# Fitting a nanobody to a Methylobacterium lysozyme

This site on a lysozyme from an unclassified Methylobacterium mixes aromatic and aliphatic side chains with acidic and basic ones, spread over helices and loops. A binder must cover the oily patches without stranding polar groups away from water or crowding like charges together.

Target sequence: MQTSRSGILFIACREALVLTAYADGPHPSIGFGSNNPKLKVGDKITAKAAFDLLKDDIAKRESVLNKALKVPVTQQVWDACMSLHFNTGSRYIWDVVKLINAGDIEGAANLFPECDRNLAGEQKTGLHKRRLLEQTMFRSGEYGALDPIPYWPGDPRTTRMQQYYVQEGDLDV

Starting nanobody (VHH): QVQLQESGGGLVQAGGSLRLSCAASGNTFRGFSMGWYRQAPGKEREFVAAIGDGFPPEYADSVKGRFTISRDNAKNTVYLQMNSLKPEDTAVYYCASLVNRYWGQGTQVTVSS

The predicted pose of the binder on its target:
Amino acid sequence: MQTSRSGILFIACREALVLTAYADGPHPSIGFGSNNPKLKVGDKITAKAAFDLLKDDIAKRESVLNKALKVPVTQQVWDACMSLHFNTGSRYIWDVVKLINAGDIEGAANLFPECDRNLAGEQKTGLHKRRLLEQTMFRSGEYGALDPIPYWPGDPRTTRMQQYYVQEGDLDV
Amino acid sequence: QVQLQESGGGLVQAGGSLRLSCAASGNTFRGFSMGWYRQAPGKEREFVAAIGDGFPPEYADSVKGRFTISRDNAKNTVYLQMNSLKPEDTAVYYCASLVNRYWGQGTQVTVSS
């Protein structure tokens, strides 16, 4: 199964767009939270390149989620699981998938608000709000606003947030 | 209600090994993901490893290939096998239930050079 266009845009809106690489943990980050050891602070990409990186990062996670899910799911359930997996790695997604595989769809939905801790184990209001949006998508198929995307020309600590309006070809191959 | 108790910490020379245990008591240990975190003096707590029930474990990059997380559901216990220990691994290690938000008291690991 693959993440829908709306699912990709949901993730983009929650990750936000950064076009100039900035210091973020052990490796710099760029685009929609992409990092790698060859990236240098100050490197720049286009918005189209950022979307290409996002699709690649999503595709890697799709392989893992397809192997883990043992039952059919709706597109909205898939997209909600993908957003959680993208944001939190493997820390929470397996508890959700285990309930889905057991046929406990409502139990799986109920876990999303619980998946709101950062890597230090601290509960974060911003993560909690994202989990509630993912829960709504999971339950009802309501994705909310998918455009514009929050956008930072560079380091979010030193630049001002702007809005990026999705262009027709951004998600094209 | 779940209580988590870590054990197996101690002092070890660099290159050595330790095995941490996390005993869960109370309600269900089975069916939920468990994790290990650590906190060195003056640093933020950081993720080490997580294991789901029936799913592959996840590791922080800094410990991948050296640490192994496992679980024994019959004993309600999660283990962290720590091999090739480095002084940088010195920290208090905490067991946690990731979703149900339970934390152990921590066990000290000290790796001397």
């Amino acid at each position: 199964m693959q993440t829908s266009r709306s699912g990709i845009l949901f993730i983009a809106c929650r990750e936000a767009l950064v076009l100039t690489a900035y210091a973020d943990g052990p490796h710099p980050s760029i685009g929609f939270g992409s990092n790698n050891p060859k990236l240098k602070v100050g490197d720049k990409i286009t918005a189209k390149a950022a979307f290409d990186l996002l699709k690649d990062d999503i595709a890697k996670r799709e392989s893992v989620l397809n192997k883990a899910l043992k039952v059919p799911v709706t597109q909205q359930v898939w997209d909600a699981c993908m957003s959680l997996h993208f944001n939190t790695g493997s820390r929470y997604i397996w508890d959700v998938v285990k309930l889905i595989n057991a046929g406990d769809i409502e139990g799986a939905a109920n876990l999303f608000p619980e998946c709101d801790r950062n890597l230090a184990g601290e509960q974060k209001t911003g993560l909690h709000k994202r989990r509630l949006l993912e829960q709504t998508m999971f339950r009802s198929g309501e994705y909310g606003a998918l455009d514009p995307i929050p956008y930072w020309p560079g380091d979010p600590r030193t630049t001002r947030m702007q809005q990026y309006y999705v262009q027709e070809g951004d998600l094209d191959v | 209600q779940v209580q988590l108790q870590e054990s197996g910490g101690g002092l070890v020379q660099a290159g050595g090994s330790l095995r941490l245990s996390c005993a869960a008591s109370g309600n269900t240990f089975r069916g939920f993901s468990m994790g290990w975190y650590r906190q060195a003096p003056g640093k933020e707590r950081e993720f080490v490893a997580a294991i789901g029930d029936g799913f592959p474990p996840e590791y922080a990059d800094s410990v991948k290939g050296r640490f192994t997380i496992s679980r024994d559901n019959a004993k309600n216990t999660v283990y962290l096998q720590m091999n090739s220990l480095k002084p940088e691994d010195t920290a208090v290690y905490y067991c946690a239930s990731l979703v149900n938000r339970y934390w152990g008291q921590g066990t000290q690991v000290t790796v001397s050079s």

Every structure here, like every gain, loss or tie, is a computed estimate rather than a measurement. Residues are numbered sequentially along each chain, not by an antibody scheme. Each step changes the template, meaning the best binder so far, and is judged against it.

## Step 1

Problem: Does S33I, in CDR1, damage the interface?

Solution: Yes, predicted binding suffers badly. Binder S33 hydrogen-bonds to target D95 through both backbone and side chain. With isoleucine, the binder cannot be placed reliably, perhaps because a bulky, oily group replaces a hydroxyl beside the carboxylate. The template stays.

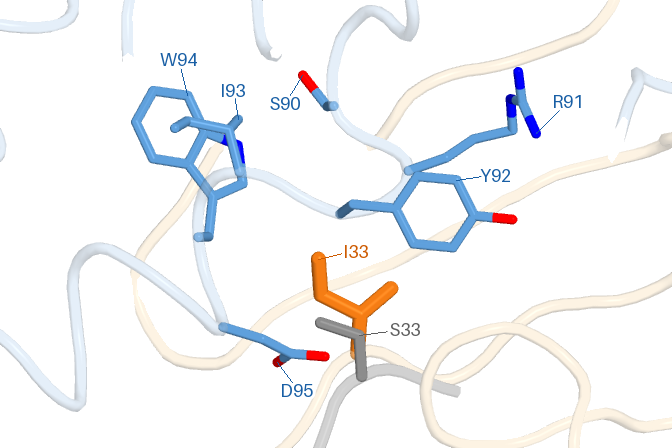
S33I near target R91, W94 and D95, with the old side chain gray, the new one orange and target residues blue. The close-ups each come from a single predicted structure, whose polar contacts are dashed; the description keeps to bonds found in a majority of the models.

## Step 2

Problem: Is R101V, in CDR3, harmful or helpful?

Solution: Helpful, by prediction. Binder R101 forms salt bridges with target E114 and D116 but lies against the positive R117. Valine gives up the bridges and still rests on R117, so relief from repulsion may outweigh their loss. R101V enters the template.

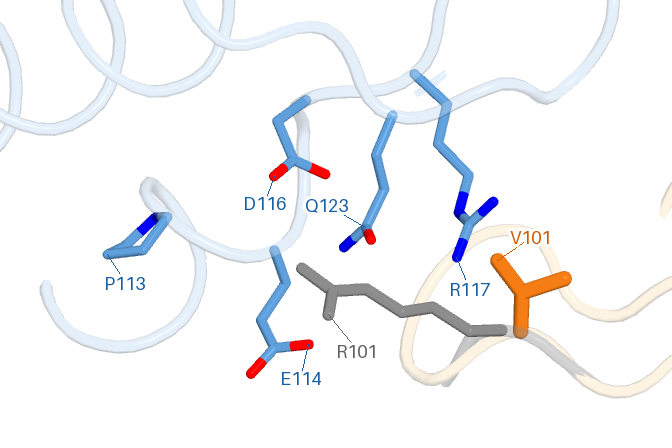
R101V near target E114, D116 and R117.

## Step 3

Problem: Does the nanobody bind better with F32R in CDR1 and V101Y in CDR3?

Solution: No, it is predicted to bind worse. Binder F32 lies against target D95, which arginine only grazes. Tyrosine, like valine, meets target R117 and finds no new partner. The lost CDR1 packing may matter, but the two effects cannot be separated. Neither change is kept.

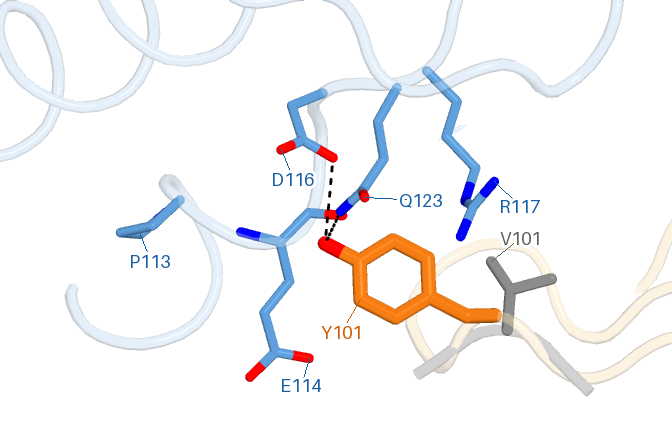
V101Y near target E114, D116 and R117.

## Step 4

Problem: Do G31L in CDR1 and V101R in CDR3 damage the interface?

Solution: Yes, modelled binding suffers. Binder G31 skims target D95 and K98, whereas leucine holds no lasting contact. Arginine regains its salt bridge to target D116 but again sits near R117, consistent with the repulsion proposed in step 2. Binder F32 also gains target L99, while binder E44 leaves target A120. The template stands.

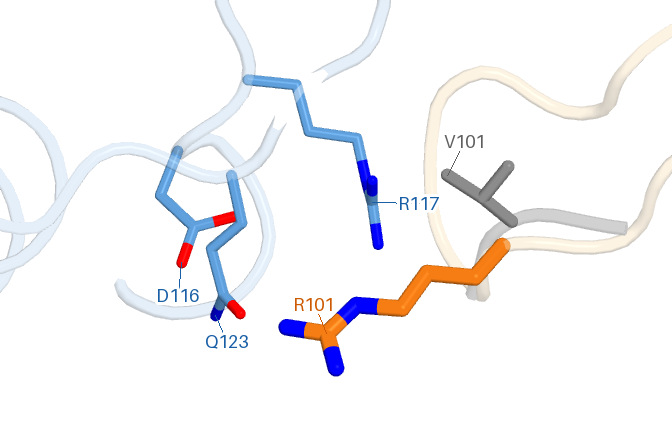
V101R near target D116, R117 and Q123.

## Step 5

Problem: Are F55Y and P56E, both in CDR2, harmful or helpful?

Solution: Neither, the prediction suggests. Tyrosine covers the same hydrophobic patch as phenylalanine, formed by target A68, W94 and V97, so either ring seems to serve. Binder position 56 only brushes W94 before and after. The template keeps F55 and P56.

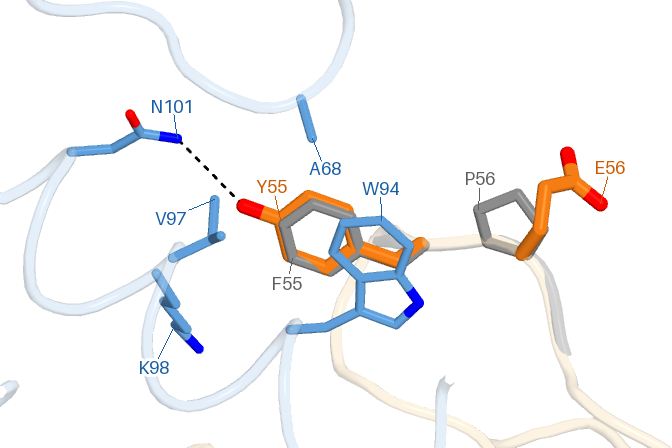
F55Y and P56E near target A68, W94 and V97.

## Step 6

Problem: Does the nanobody bind better with F55P?

Solution: No, computed binding is worse. Proline keeps target W94 but loses A68 and V97, probably because its compact ring cannot span the patch. Elsewhere, binder L98 gains target Y92 and binder E44 loses target A120. The change is dropped.

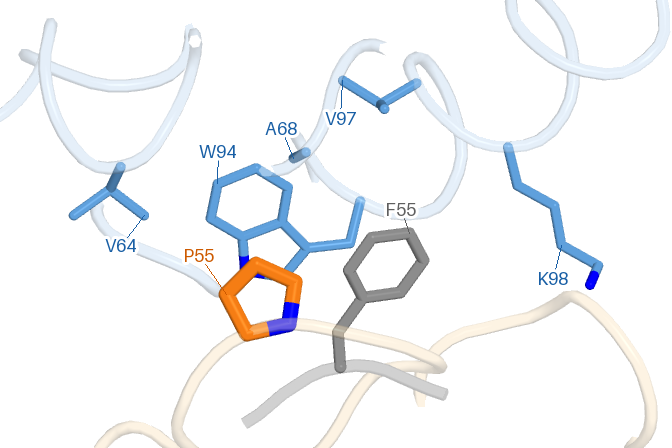
F55P near target A68, W94 and V97.

## Step 7

Problem: Would S33Y in CDR1 and N100Y in CDR3 damage the interface?

Solution: Yes, binding is expected to suffer severely. In the template, S33 hydrogen-bonds to target D95 and N100 hardly reaches target E114. The variant has no dependable modelled arrangement, so its contacts are unknown. Step 1 makes the loss of serine the likelier cause. Both changes are discarded.

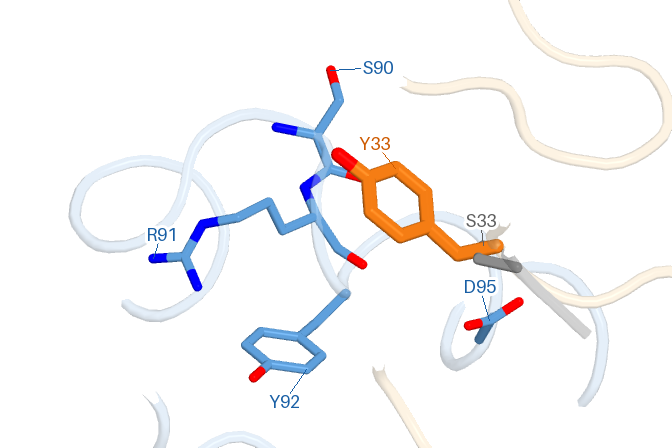
S33Y near target R91, Y92 and D95.

## Step 8

Problem: Is E58S, in CDR2, harmful or helpful?

Solution: Neither, as modelled. Binder E58 leans on target S90 and hydrogen-bonds to the backbone of S90 and R91, while serine scarcely reaches S90. Those bonds may only just repay the cost of taking glutamate out of water. The template is unchanged.

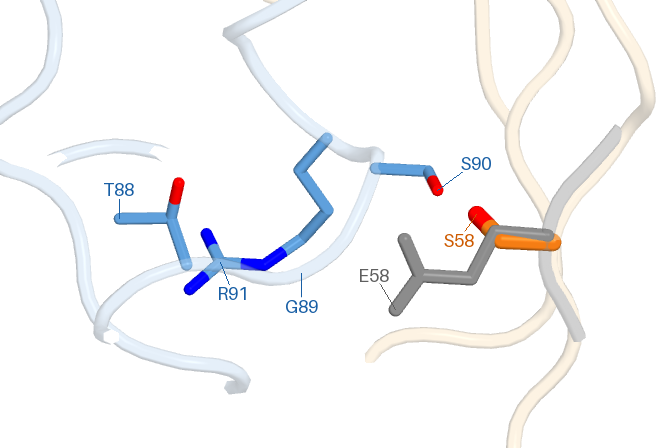
E58S near target G89, S90 and R91.

## Step 9

Problem: Does the nanobody bind better with R30E and F32T, both in CDR1?

Solution: No, predicted binding is about the same. Binder R30 only grazes target K98, and glutamate finds no regular partner. Threonine gives up most of the contact between binder F32 and target D95, which suggests that this packing is dispensable and may not explain step 3. Neither change is adopted.

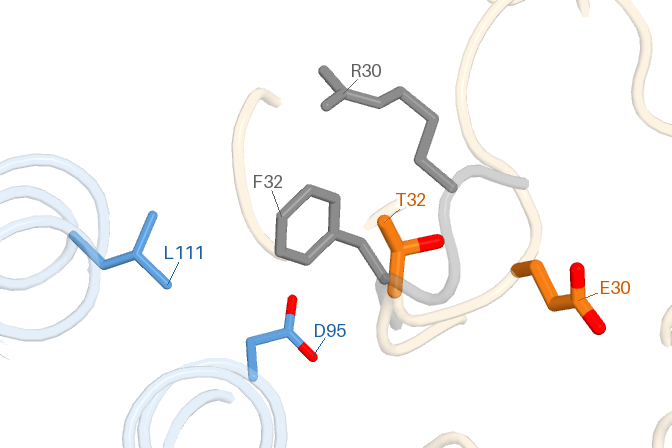
F32T and R30E with target D95 and L111.

## Step 10

Problem: Do F32I in CDR1 and V99S in CDR3 damage the interface?

Solution: Yes, computed binding suffers. Isoleucine largely withdraws from target D95. Binder V99 sits against target Y92 and E114; serine keeps Y92, loses E114 and hydrogen-bonds to D95. Binder L98 also gains Y92. Since step 9 tolerates a similar loss at position 32, the missing nonpolar bulk at 99 is the likelier cause. The template stays.

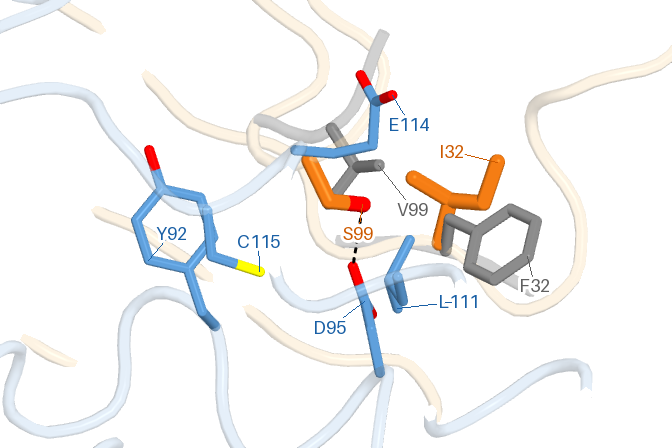
V99S and F32I near target Y92, D95 and E114.

## Step 11

Problem: Are D53L in CDR2 and N100Y in CDR3 harmful or helpful?

Solution: Harmful, by prediction. Leucine still touches target K98 but cannot make the salt bridge that binder D53 does. Tyrosine settles on target L111 and E114, where asparagine only brushes E114, and binder F32 also reaches L111. The added packing may fail to repay the lost charge pair, though neither change is tested alone. Both are dropped.

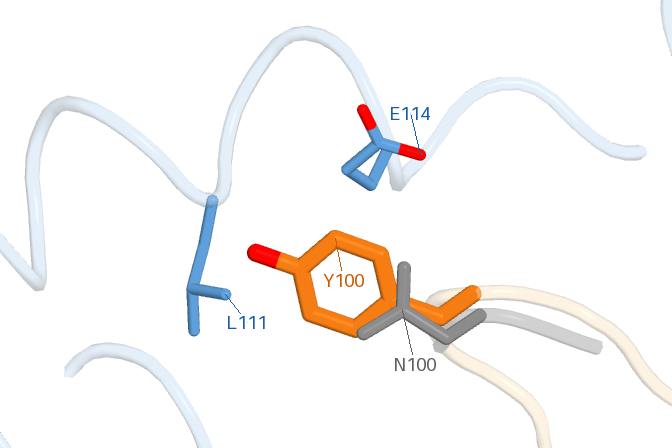
N100Y near target L111 and E114.

## Step 12

Problem: Does the nanobody bind better with F32W in CDR1 and L98F in CDR3?

Solution: Yes, it is predicted to bind better. Tryptophan rests on target D95 as phenylalanine does. At binder position 98, the new ring extends contact from target R91 to Y92 as well, although binder V99 loses target E114. An aromatic face plausibly suits arginine and tyrosine neighbours, but the credit belongs to the pair. Both changes enter the template.

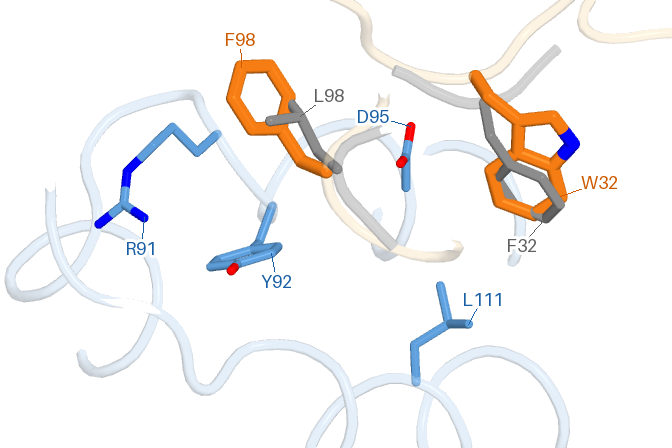
L98F and F32W near target R91, Y92 and D95.

## Step 13

Problem: Would W32F in CDR1 and F55I in CDR2 damage the interface?

Solution: Yes, predicted binding falls sharply. The template's W32 meets target D95, and its F55 covers target A68, W94 and V97. The variant yields no trustworthy placement. Earlier templates work with F32, so suspicion falls mainly on the loss of the ring at 55. The template stands.

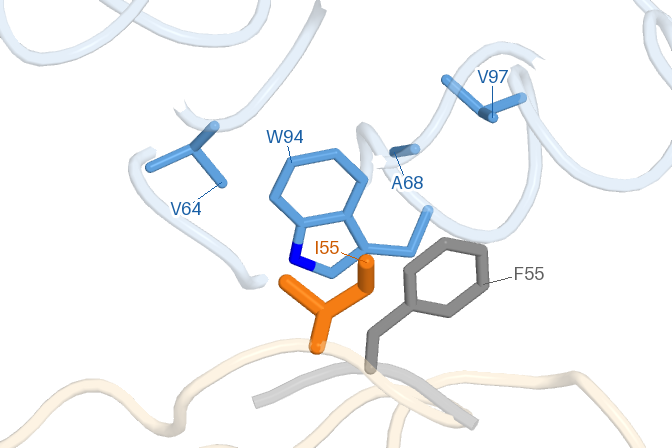
F55I near target A68, W94 and V97.

## Step 14

Problem: Are G31R in CDR1 and V99Y in CDR3 harmful or helpful?

Solution: Neither, as computed. Where glycine skims target D95 and K98, arginine reaches target L111 and forms a salt bridge with E114. Tyrosine keeps valine's contacts with target Y92 and D95, adds L111 and E114, and hydrogen-bonds to D95 and, through backbone, to R117.

Binder W32 and F98 gain contacts too, but framework E44 and R45 both lose hold of target A120. That loss, or the cost of burying polar groups, may cancel the gains. Neither change is kept.

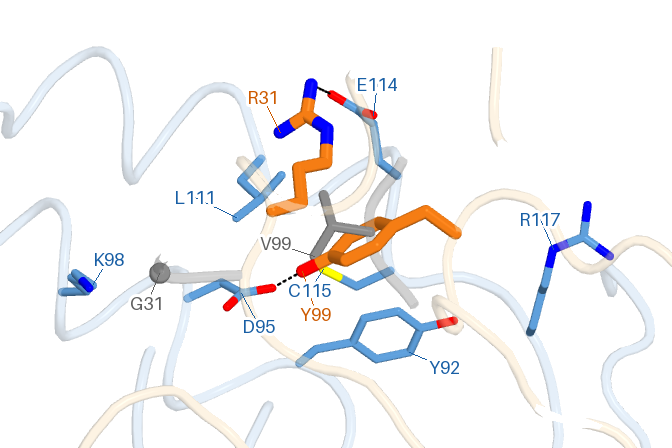
V99Y and G31R near target Y92, D95, L111 and E114.

## Step 15

Problem: Does the nanobody bind better with S33V in CDR1 and F98Y in CDR3?

Solution: No, modelled binding is far worse. Valine keeps the backbone hydrogen bond to target D95 and presses against R91, W94 and D95, but serine's side-chain bond is gone. Binder Y98 keeps the contacts with target R91 and Y92. In the framework, Y37 gains target L119, and E44 moves off target A120 and E122. An oily group against D95 is again a likely cause, though tyrosine may contribute. The template stays.

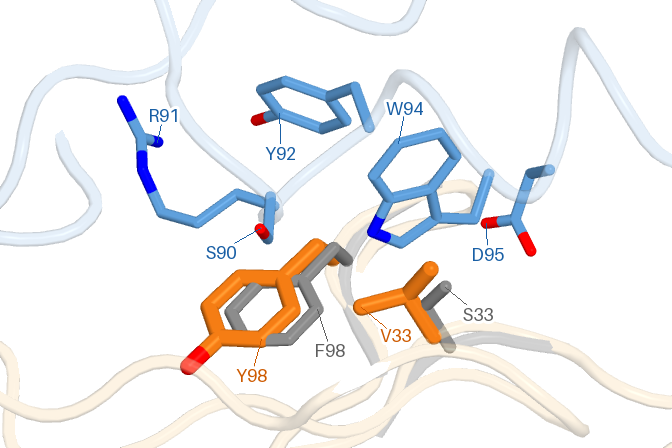
S33V and F98Y near target R91, Y92, W94 and D95.

## Step 16

Problem: Does S33A damage the interface?

Solution: Yes, binding is expected to suffer. Alanine keeps the backbone hydrogen bond to target D95 and loses the side-chain one, which points to the hydroxyl itself. The heavier losses in variants with isoleucine, tyrosine or valine suggest that bulk adds a further penalty. The template keeps S33.

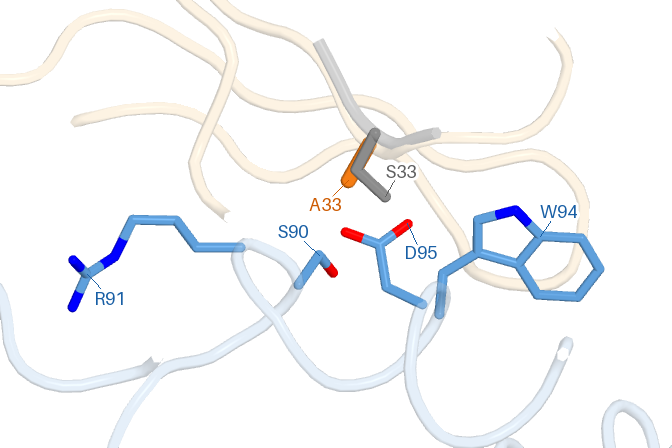
S33A near target R91, W94 and D95.

## Step 17

Problem: Are G52A and E58G, both in CDR2, harmful or helpful?

Solution: Helpful, the prediction suggests. Binder G52 has no lasting contact, whereas alanine meets target W94. Glycine at 58 gives up glutamate's packing against target G89 and S90 and its hydrogen bond to the S90 backbone. Binder A50 now reaches target R91, and binder G31 makes a backbone hydrogen bond to target K98. Adding a methyl while removing a long side chain may let the surfaces settle closer, but neither change is isolated. Both enter the template.

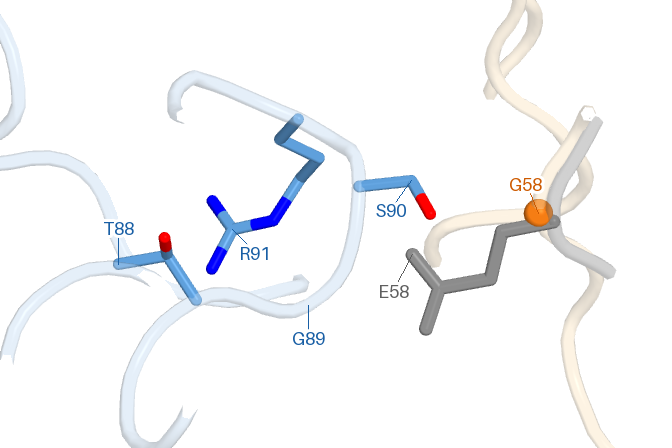
E58G near target G89, S90 and R91.

## What this target wants from a binder

The best design carries F32W, G52A, E58G, L98F and R101V. It is predicted to bind far better than the starting nanobody, and its interface is modelled with confidence.

Final sequence: QVQLQESGGGLVQAGGSLRLSCAASGNTFRGWSMGWYRQAPGKEREFVAAIADGFPPGYADSVKGRFTISRDNAKNTVYLQMNSLKPEDTAVYYCASFVNVYWGQGTQVTVSS

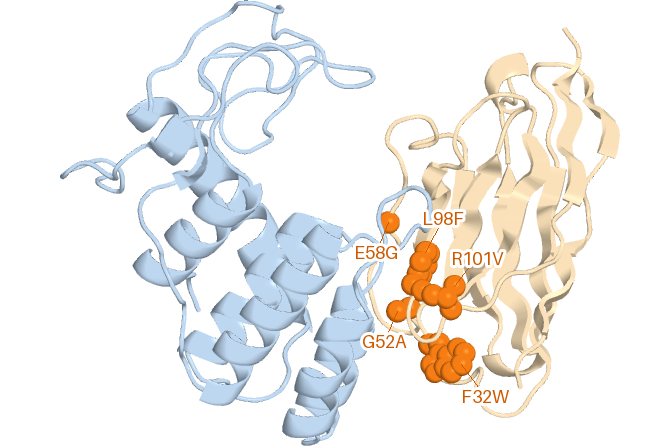
The final complex, with the target pale blue, the binder pale orange and side chains that differ from the start as orange spheres.

The predictions favor serine at binder position 33, small and able to hydrogen-bond to target D95, and an aromatic ring at 55 across target A68, W94 and V97. In CDR3 they favor valine at 101 beside target R117 and, on the evidence of paired changes, valine or tyrosine over serine at 99 against target Y92. Binder W32 with F98, and A52 with G58, are favored as pairs, and binder D53 appears worth keeping opposite target K98. Framework Y37, R45, F47 and W103 hold the target loop from L119 to G121, though no step changes them.

The predictions argue against bulk or loss of the hydroxyl at 33, proline or isoleucine at 55, and a positive charge at 101. They also caution against adding contacts for their own sake, since extra salt bridges and hydrogen bonds here do not reliably improve computed binding.